# Editing a minibinder against ribosomal RNA large subunit methyltransferase H

Target, ribosomal RNA large subunit methyltransferase H: MKILLLSFTRSEEKYIVEGVTEFEKRIKKYNSFETKIIKAKAESNSTEQLKAEAKLLEQYFASDSIVVLMDEQGKQFTSKKFSDFLQSKMNTGIKNLVFVIGGAYGFSDEIKKKANDLISLSPLTFPHQLAKLIFCEQLYRAFTILKGEKYHHQ

Starting binder, 67 residues: GEEEEEREEEEERVRDDMELFELYLRVFKKYASKNPESVSDELLEAMEEQLLEFFEFIEEQEEEAEQ

Folding the sequences together gives this model.
């Protein structure tokens, strides 16, 4: 199974990018993983911005892909539940698992209806600039749980 | 022997994970110091608690191995 993390937010300061890169290296020891920034043109209002972002996401809703939106209002997952989610997708033979971190305005209603899942990995509000780092740490943690490794203690 | 190799590999993984956790916390702390209104004290405490829990877990494993 290939895992892809899509983000509309441009990275950010070098020290944050370096942190994300280290987690990427660690995750790749368990499973194929890539991150990609989708460059959406800045628009004058939220409605037009969300339309532009939705258009750029259309290619990822292919029939052989599962698309999961990272949304604070999504279903709240513990680290254990997230690991079970990953195992379930691996067991069903899904080829592509795509996670999306939205831009400043989140996601359009159309994208939310088309997505397979909306989930949240943290009950705490965090800065959008740290979203990739937090996601990568949670993904690494989920793989360590699946392998029975000590990284996760709960 | 085979048992010693397995223990050394596990100890290396634990050290690698400690370094990874420390990097994670350093990025959060650096971001928070540069953007003090953007990172709540609650979020910083949660990240530090995760690192502390990891250290306590390692100490418990080392104590059990020494018995």

The site was mostly helical. It included nonpolar target residues (Phe23, Leu130, Leu133, Ile134), charged ones (Arg26, Glu137, Arg141) and a loop carrying Leu124, Phe126 and Pro127. The binder met it with two helices.

All structures and binding effects here were computed, and none was measured. Each candidate was compared with the parent sequence, meaning the best design up to that point.

## 1. Binder positions 24, 30 and 31

The first candidate combined p.Tyr24Lys, p.Lys30Asn and p.Tyr31Ile. Tyr24 had packed against target Phe23, Leu133 and Glu137, and Lys30 against target Tyr15. Tyr31 had touched target Tyr15, Pro127, Gln129 and Leu130, hydrogen bonding to Gln129 and, through backbone, Tyr15.

The result was a large predicted loss, with no reliable binding mode. Removing both rings from largely nonpolar surroundings was a plausible cause.

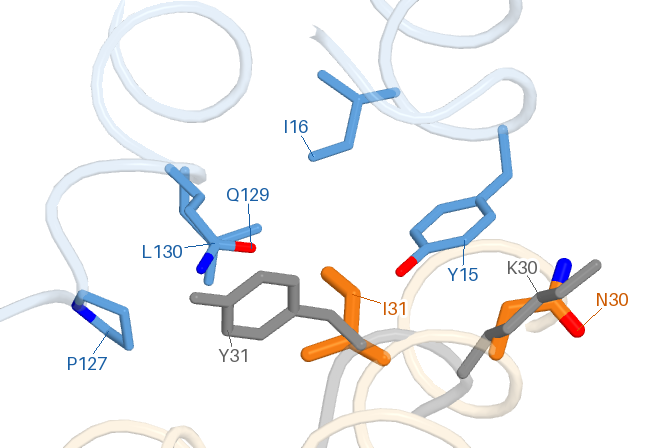
Edits p.Tyr31Ile and p.Lys30Asn beside target Tyr15, Pro127, Gln129 and Leu130, with old side chains gray, new ones orange and target residues blue. Each close-up shows one of several predicted models, with close polar atoms joined by dashes; the text counts only contacts that most of the models share.

## 2. Binder positions 24 and 50

Here p.Tyr24Val replaced the ring lying on target Phe23, Leu133 and Glu137, while p.Gln50Ala removed a hydrogen bond to target Arg141.

Computed binding went down sharply, and the binder could not be placed with confidence. Both replacements were smaller and may have left gaps.

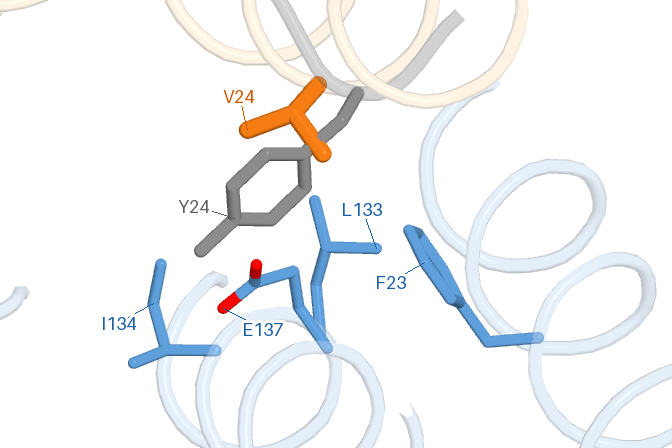
Edit p.Tyr24Val with target Phe23, Leu133, Ile134 and Glu137.

## 3. Binder positions 21 and 57

The edits were p.Phe21Met and p.Phe57Glu. Phe21 had rested on target Tyr151, and Phe57 on target Lys150.

The pair was predicted to be harmless but no improvement, so the parent sequence stayed. Met21 still met target Tyr151, and Glu57 lay against target His153. Neither ring seemed essential.

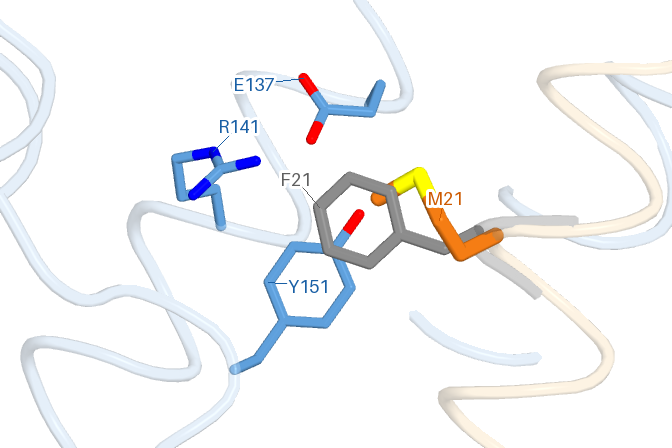
Edit p.Phe21Met with target Glu137, Arg141 and Tyr151.

## 4. Binder positions 20, 21 and 46

This candidate carried p.Leu20Arg, p.Phe21Tyr and p.Ala46Ser. Leu20 had nestled among target Glu22, Phe23, Arg26 and Tyr140. Phe21 had touched target Tyr151, and Ala46 had grazed target Leu124.

It was a much poorer predicted binder, without a dependable pose. A positive charge in a packed spot beside target Arg26 was the likeliest problem, though that edit was not isolated.

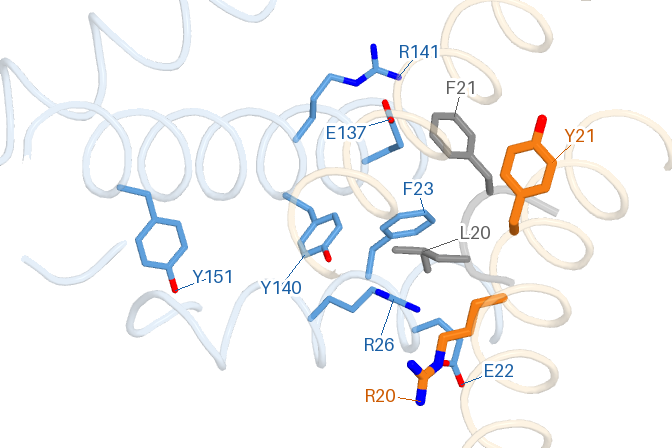
Edits p.Leu20Arg and p.Phe21Tyr with target Glu22, Phe23, Arg26, Tyr140 and Tyr151.

## 5. Binder positions 31 and 43

Next, p.Tyr31Met was paired with p.Leu43Trp. Tyr31 had hydrogen bonded to target Tyr15 and Gln129 and packed on Pro127 and Leu130. Leu43 had covered target Leu124 and Phe126.

These edits were predicted to weaken binding greatly, and the binder shifted. Met31 touched target Tyr15, Gln129 and Leu130 without hydrogen bonds, while Trp43 lay on target Pro127 and Leu130. Methionine may have substituted poorly for the ring, or tryptophan may have been too bulky.

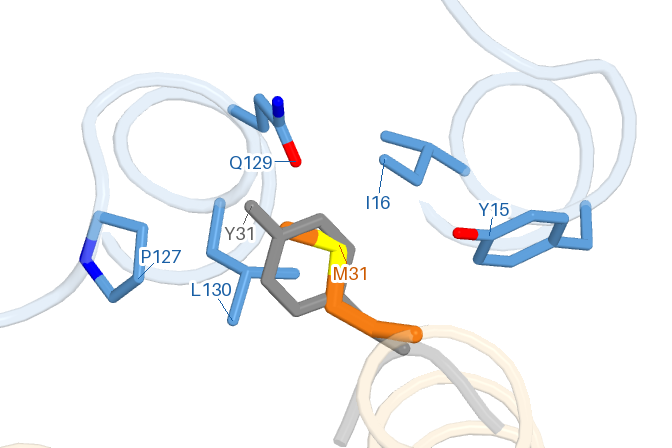
Edit p.Tyr31Met with target Tyr15, Pro127, Gln129 and Leu130.

## 6. Binder positions 17 and 38

The edits were p.Asp17Asn and p.Ser38Glu. Asp17 had formed a salt bridge with target Arg26, hydrogen bonded to Tyr140 and touched Tyr151. Ser38, in the binder's loop, had brushed target Pro127.

Computed binding went up, and this became the parent sequence. Asn17 kept the hydrogen bond to target Tyr140, while Glu38 only skimmed target Gln129. The pose shifted: binder Glu19 took over the salt bridge to target Arg26, and binder Tyr24 gained a hydrogen bond to target Glu137, although binder Tyr31 lost its bond to Gln129. The new seating may have mattered more than either side chain.

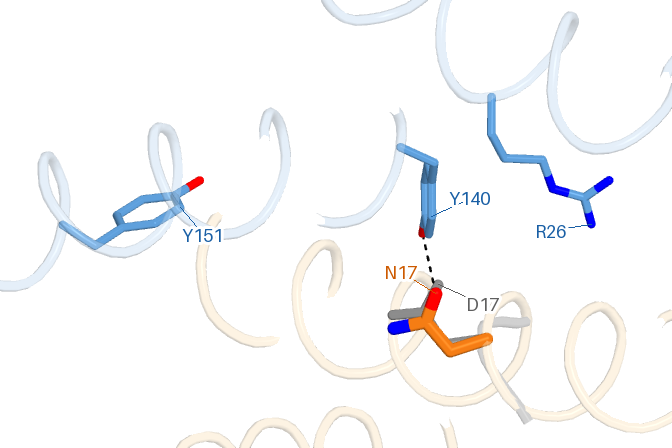
Edit p.Asp17Asn with target Arg26, Tyr140 and Tyr151.

## 7. Binder positions 16, 35 and 57

This candidate added p.Asp16Glu, p.Asn35His and p.Phe57Met. Asp16 had scarcely reached target Arg26 and Lys29, and Asn35 had grazed target Tyr15. Phe57 by then lay on target Arg141, Thr144 and Ile145.

The set was a predicted gain and was carried forward. Glu16 made a salt bridge with target Lys29 and a backbone hydrogen bond to Arg26. His35 hydrogen bonded to target Glu13, and Met57 stayed on target Arg141 and Thr144. Longer polar side chains probably reached partners that shorter ones had missed.

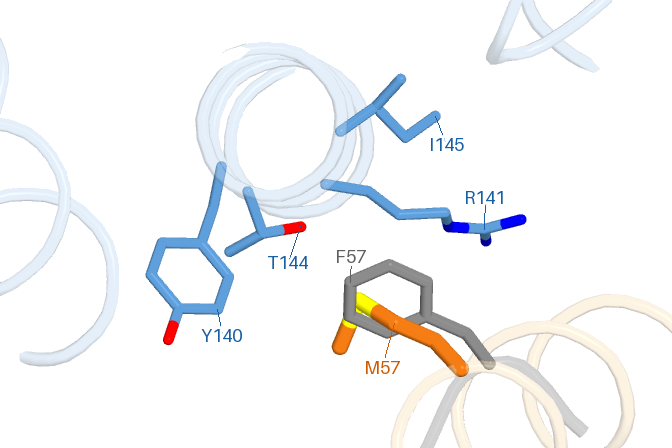
Edit p.Phe57Met with target Tyr140, Arg141, Thr144 and Ile145.

## 8. Binder positions 6, 23 and 43

Here p.Glu6Ala accompanied p.Leu23Trp and p.Leu43Asp. Glu6 had no lasting target contact. Leu23 had lain on target Gly19 and Glu22, and Leu43 on target Phe126 and Pro127.

The combination was predicted to be very harmful. Ala6 remained clear of the target, Trp23 sat on target Glu18 and Gly19, and Asp43 only brushed target Leu124. A carboxylate probably suited the nonpolar loop badly, and tryptophan may have crowded the target helix.

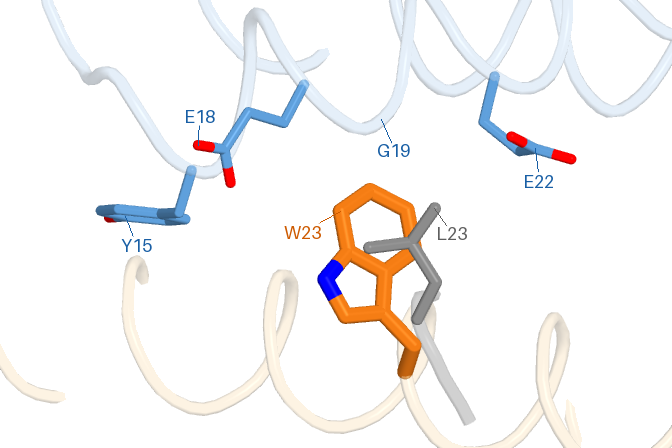
Edit p.Leu23Trp with target Tyr15, Glu18, Gly19 and Glu22.

## 9. Binder positions 16, 49 and 64

The edits were p.Glu16Trp, p.Glu49Ile and p.Glu64Thr. Glu16 had paired with target Lys29 and made a backbone hydrogen bond to Arg26. Glu49 had no consistent partner, and Glu64 had grazed target His152.

This was a poorer predicted binder. Trp16 kept the backbone bond and packed on target Arg26 and Lys29, Ile49 reached target Leu124, and Thr64 met target His152. The added packing apparently did not offset losing the salt bridge and binder Leu43's contact with target Phe126.

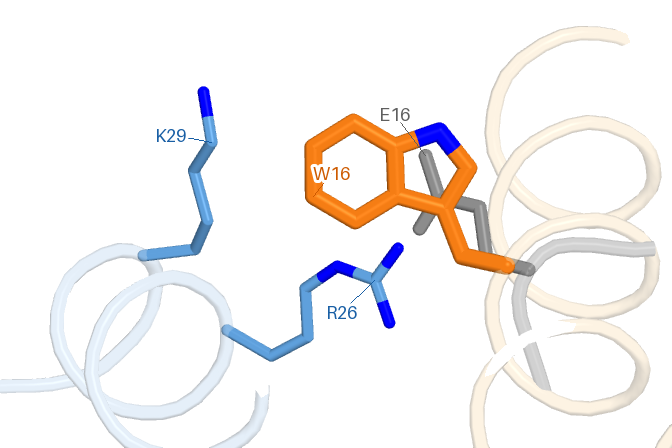
Edit p.Glu16Trp with target Arg26 and Lys29.

## 10. Binder positions 43 and 53

This candidate joined p.Leu43Ile to p.Glu53Arg. Leu43 had packed on target Phe126 and Pro127, and Glu53 had formed a salt bridge with target Arg141.

Computed binding was about unchanged, and the edits were not kept. Ile43 held on to target Phe126, while Arg53 hardly touched target Arg141. Binder Tyr24 also lost its hydrogen bond to target Glu137, so both polar links seemed dispensable here.

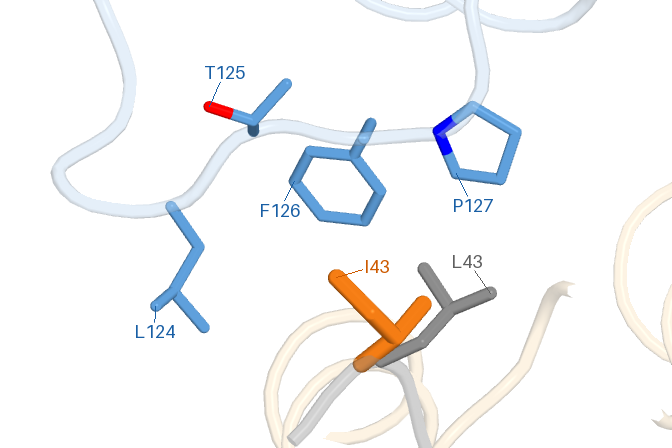
Edit p.Leu43Ile with target Leu124, Phe126 and Pro127.

## 11. Binder positions 31, 38 and 47

Next came p.Tyr31Glu, p.Glu38Asp and p.Met47Arg. Tyr31 had been packing on target Ile16, Pro127, Gln129 and Leu130. Glu38 had skimmed target Pro127, and Met47 target Phe126 and Leu130.

A large predicted loss followed, with no trustworthy placement. New charges at 31 and 47 were probably costly against this mostly nonpolar patch.

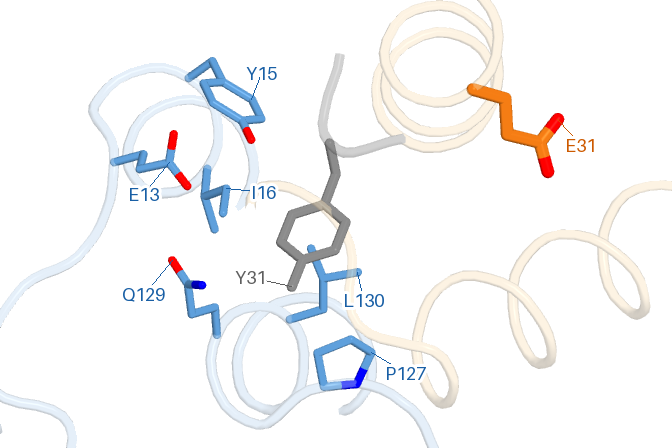
Edit p.Tyr31Glu, overlaid on the parent sequence's pose, with target Ile16, Pro127, Gln129 and Leu130.

## 12. Binder positions 50 and 53

The edits were p.Gln50Ile and p.Glu53Arg. Gln50 had packed on target Phe126 and hydrogen bonded to Gln138 and Arg141. Glu53 had paired with target Arg141.

Computed binding went down steeply. Ile50 touched target Phe126, Ile134 and Glu137, and Arg53 formed a salt bridge with target Glu137. Binder Tyr24 lost its contact with target Ile134 and its hydrogen bond to Glu137. Because Arg53 had been tolerated in candidate 10, suspicion fell on Ile50, whose side chain could not hydrogen bond.

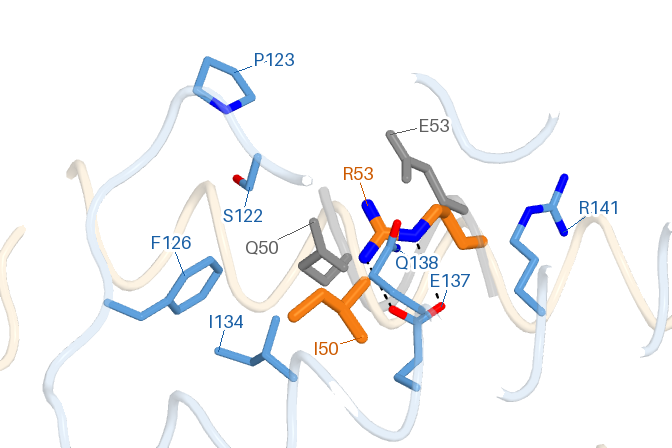
Edits p.Gln50Ile and p.Glu53Arg with target Phe126, Ile134, Glu137, Gln138 and Arg141.

## 13. Binder positions 19 and 24

Here p.Glu19Lys came with p.Tyr24Leu. Glu19 by then only grazed target Arg26. Tyr24 had packed on target Phe23, Leu133, Ile134 and Glu137, hydrogen bonding to the last.

The pair was predicted to weaken binding severely. Lys19 found no stable partner. Leu24 kept much of the packing but lacked the hydrogen bond and missed target Ile134, while binder Leu43 left target Phe126 and Pro127. As with lysine and valine earlier, the replacement probably could not fill the ring's space.

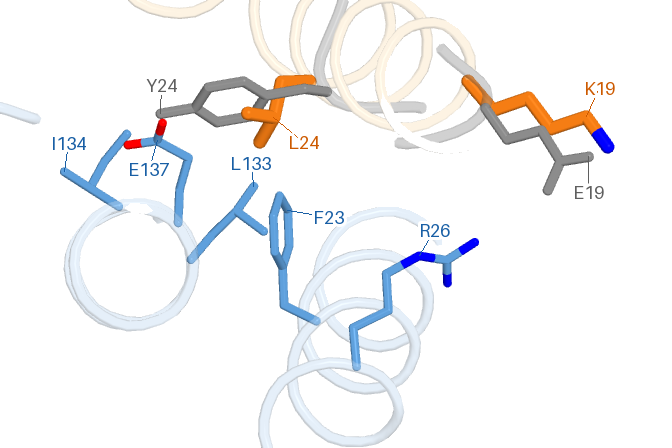
Edits p.Tyr24Leu and p.Glu19Lys with target Phe23, Arg26, Leu133, Ile134 and Glu137.

## 14. Binder positions 10, 11 and 27

This candidate carried p.Glu10Met, p.Glu11Leu and p.Val27Ile. Neither glutamate had engaged the target consistently, whereas Val27 had touched target Tyr15, Ile16 and Leu133.

The edits were predicted to be helpful and entered the parent sequence. Met10 and Leu11 made no lasting target contact, and Ile27 packed on target Tyr15 and Leu133. Some packing was lost elsewhere, and binder Arg13 came near the like-charged target Lys147. The contacts did not explain the gain.

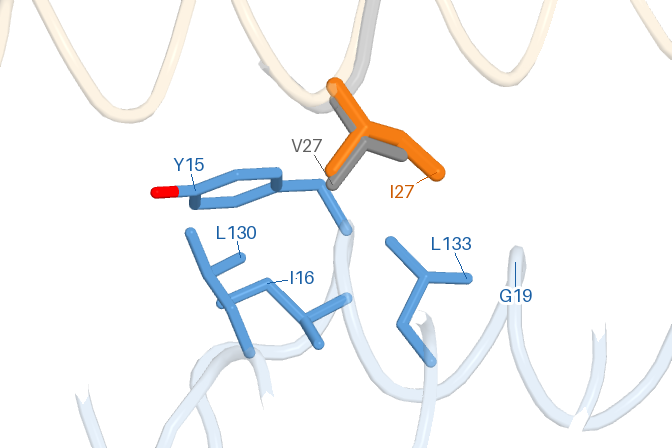
Edit p.Val27Ile with target Tyr15, Ile16, Leu130 and Leu133.

## 15. Binder positions 9, 30 and 31

The edits were p.Glu9Met, p.Lys30Glu and p.Tyr31Ile. Glu9 had brushed target Tyr151, Lys30 had rested on target Tyr15, and Tyr31 on target Ile16, Pro127, Gln129 and Leu130.

This was a far poorer predicted binder, and its position was uncertain. As in candidate 1, residues 30 and 31 changed together, so either could have been responsible.

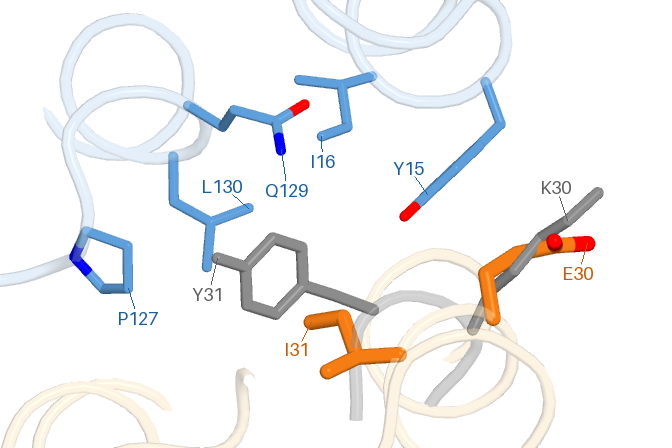
Edits p.Tyr31Ile and p.Lys30Glu, overlaid on the parent sequence's pose, with target Tyr15, Ile16, Pro127, Gln129 and Leu130.

## 16. Binder positions 13 and 31

Here p.Arg13Met removed a positive charge near target Lys147, and p.Tyr31Leu replaced the ring on target Ile16, Pro127, Gln129 and Leu130.

The predicted loss was large, and no convincing pose emerged. Relieving a repulsion seemed unlikely to hurt, which pointed to Tyr31. Isoleucine, methionine, glutamate and leucine there had all accompanied large predicted losses, though never as lone edits.

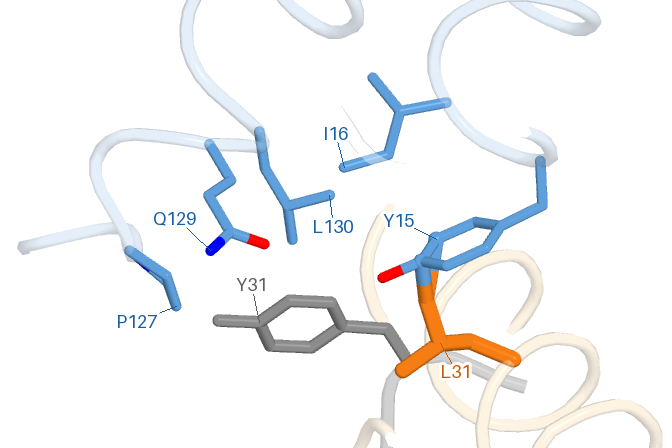
Edit p.Tyr31Leu with target Ile16, Pro127, Gln129 and Leu130.

## The best design and what the target wants

The best design was candidate 14: GEEEEEREEMLERVRENMELFELYLRIFKKYASKHPEEVSDELLEAMEEQLLEFFEMIEEQEEEAEQ

It carried p.Glu10Met, p.Glu11Leu, p.Asp16Glu, p.Asp17Asn, p.Val27Ile, p.Asn35His, p.Ser38Glu and p.Phe57Met. It was a far better predicted binder than the start, with a confidently modelled interface.

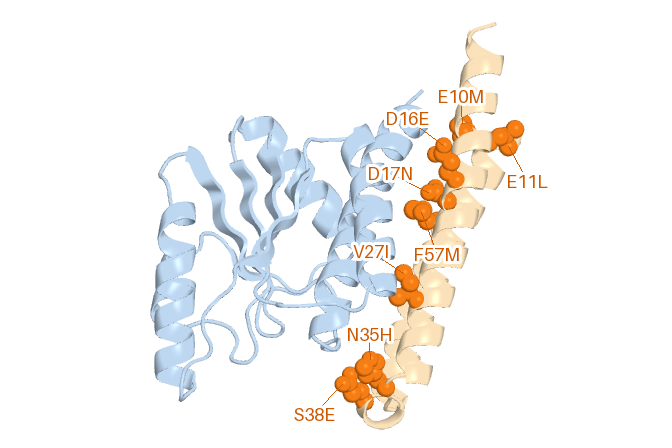
The final complex, with the target pale blue, the binder pale orange and side chains that differ from the start as orange spheres.

Edits always came in groups, so these preferences are inferences. The predictions most consistently favored tyrosine at binder position 24, against target Phe23, Leu133, Ile134 and Glu137, and at 31, against target Ile16, Pro127, Gln129 and Leu130. Around these they favored medium nonpolar side chains: leucine at 20 and 23, isoleucine at 27, and leucine or isoleucine at 43, facing target Phe126.

Among polar binder residues, they favored Glu16 near target Arg26 and Lys29, Asn17 at target Tyr140, His35 at target Glu13, and Gln50 by target Phe126. Binder positions 21, 53 and 57 appeared more forgiving.

They argued against replacing either tyrosine with a nonaromatic residue, putting charges on the nonpolar patches, placing tryptophan at 16, 23 or 43, or making position 50 nonpolar.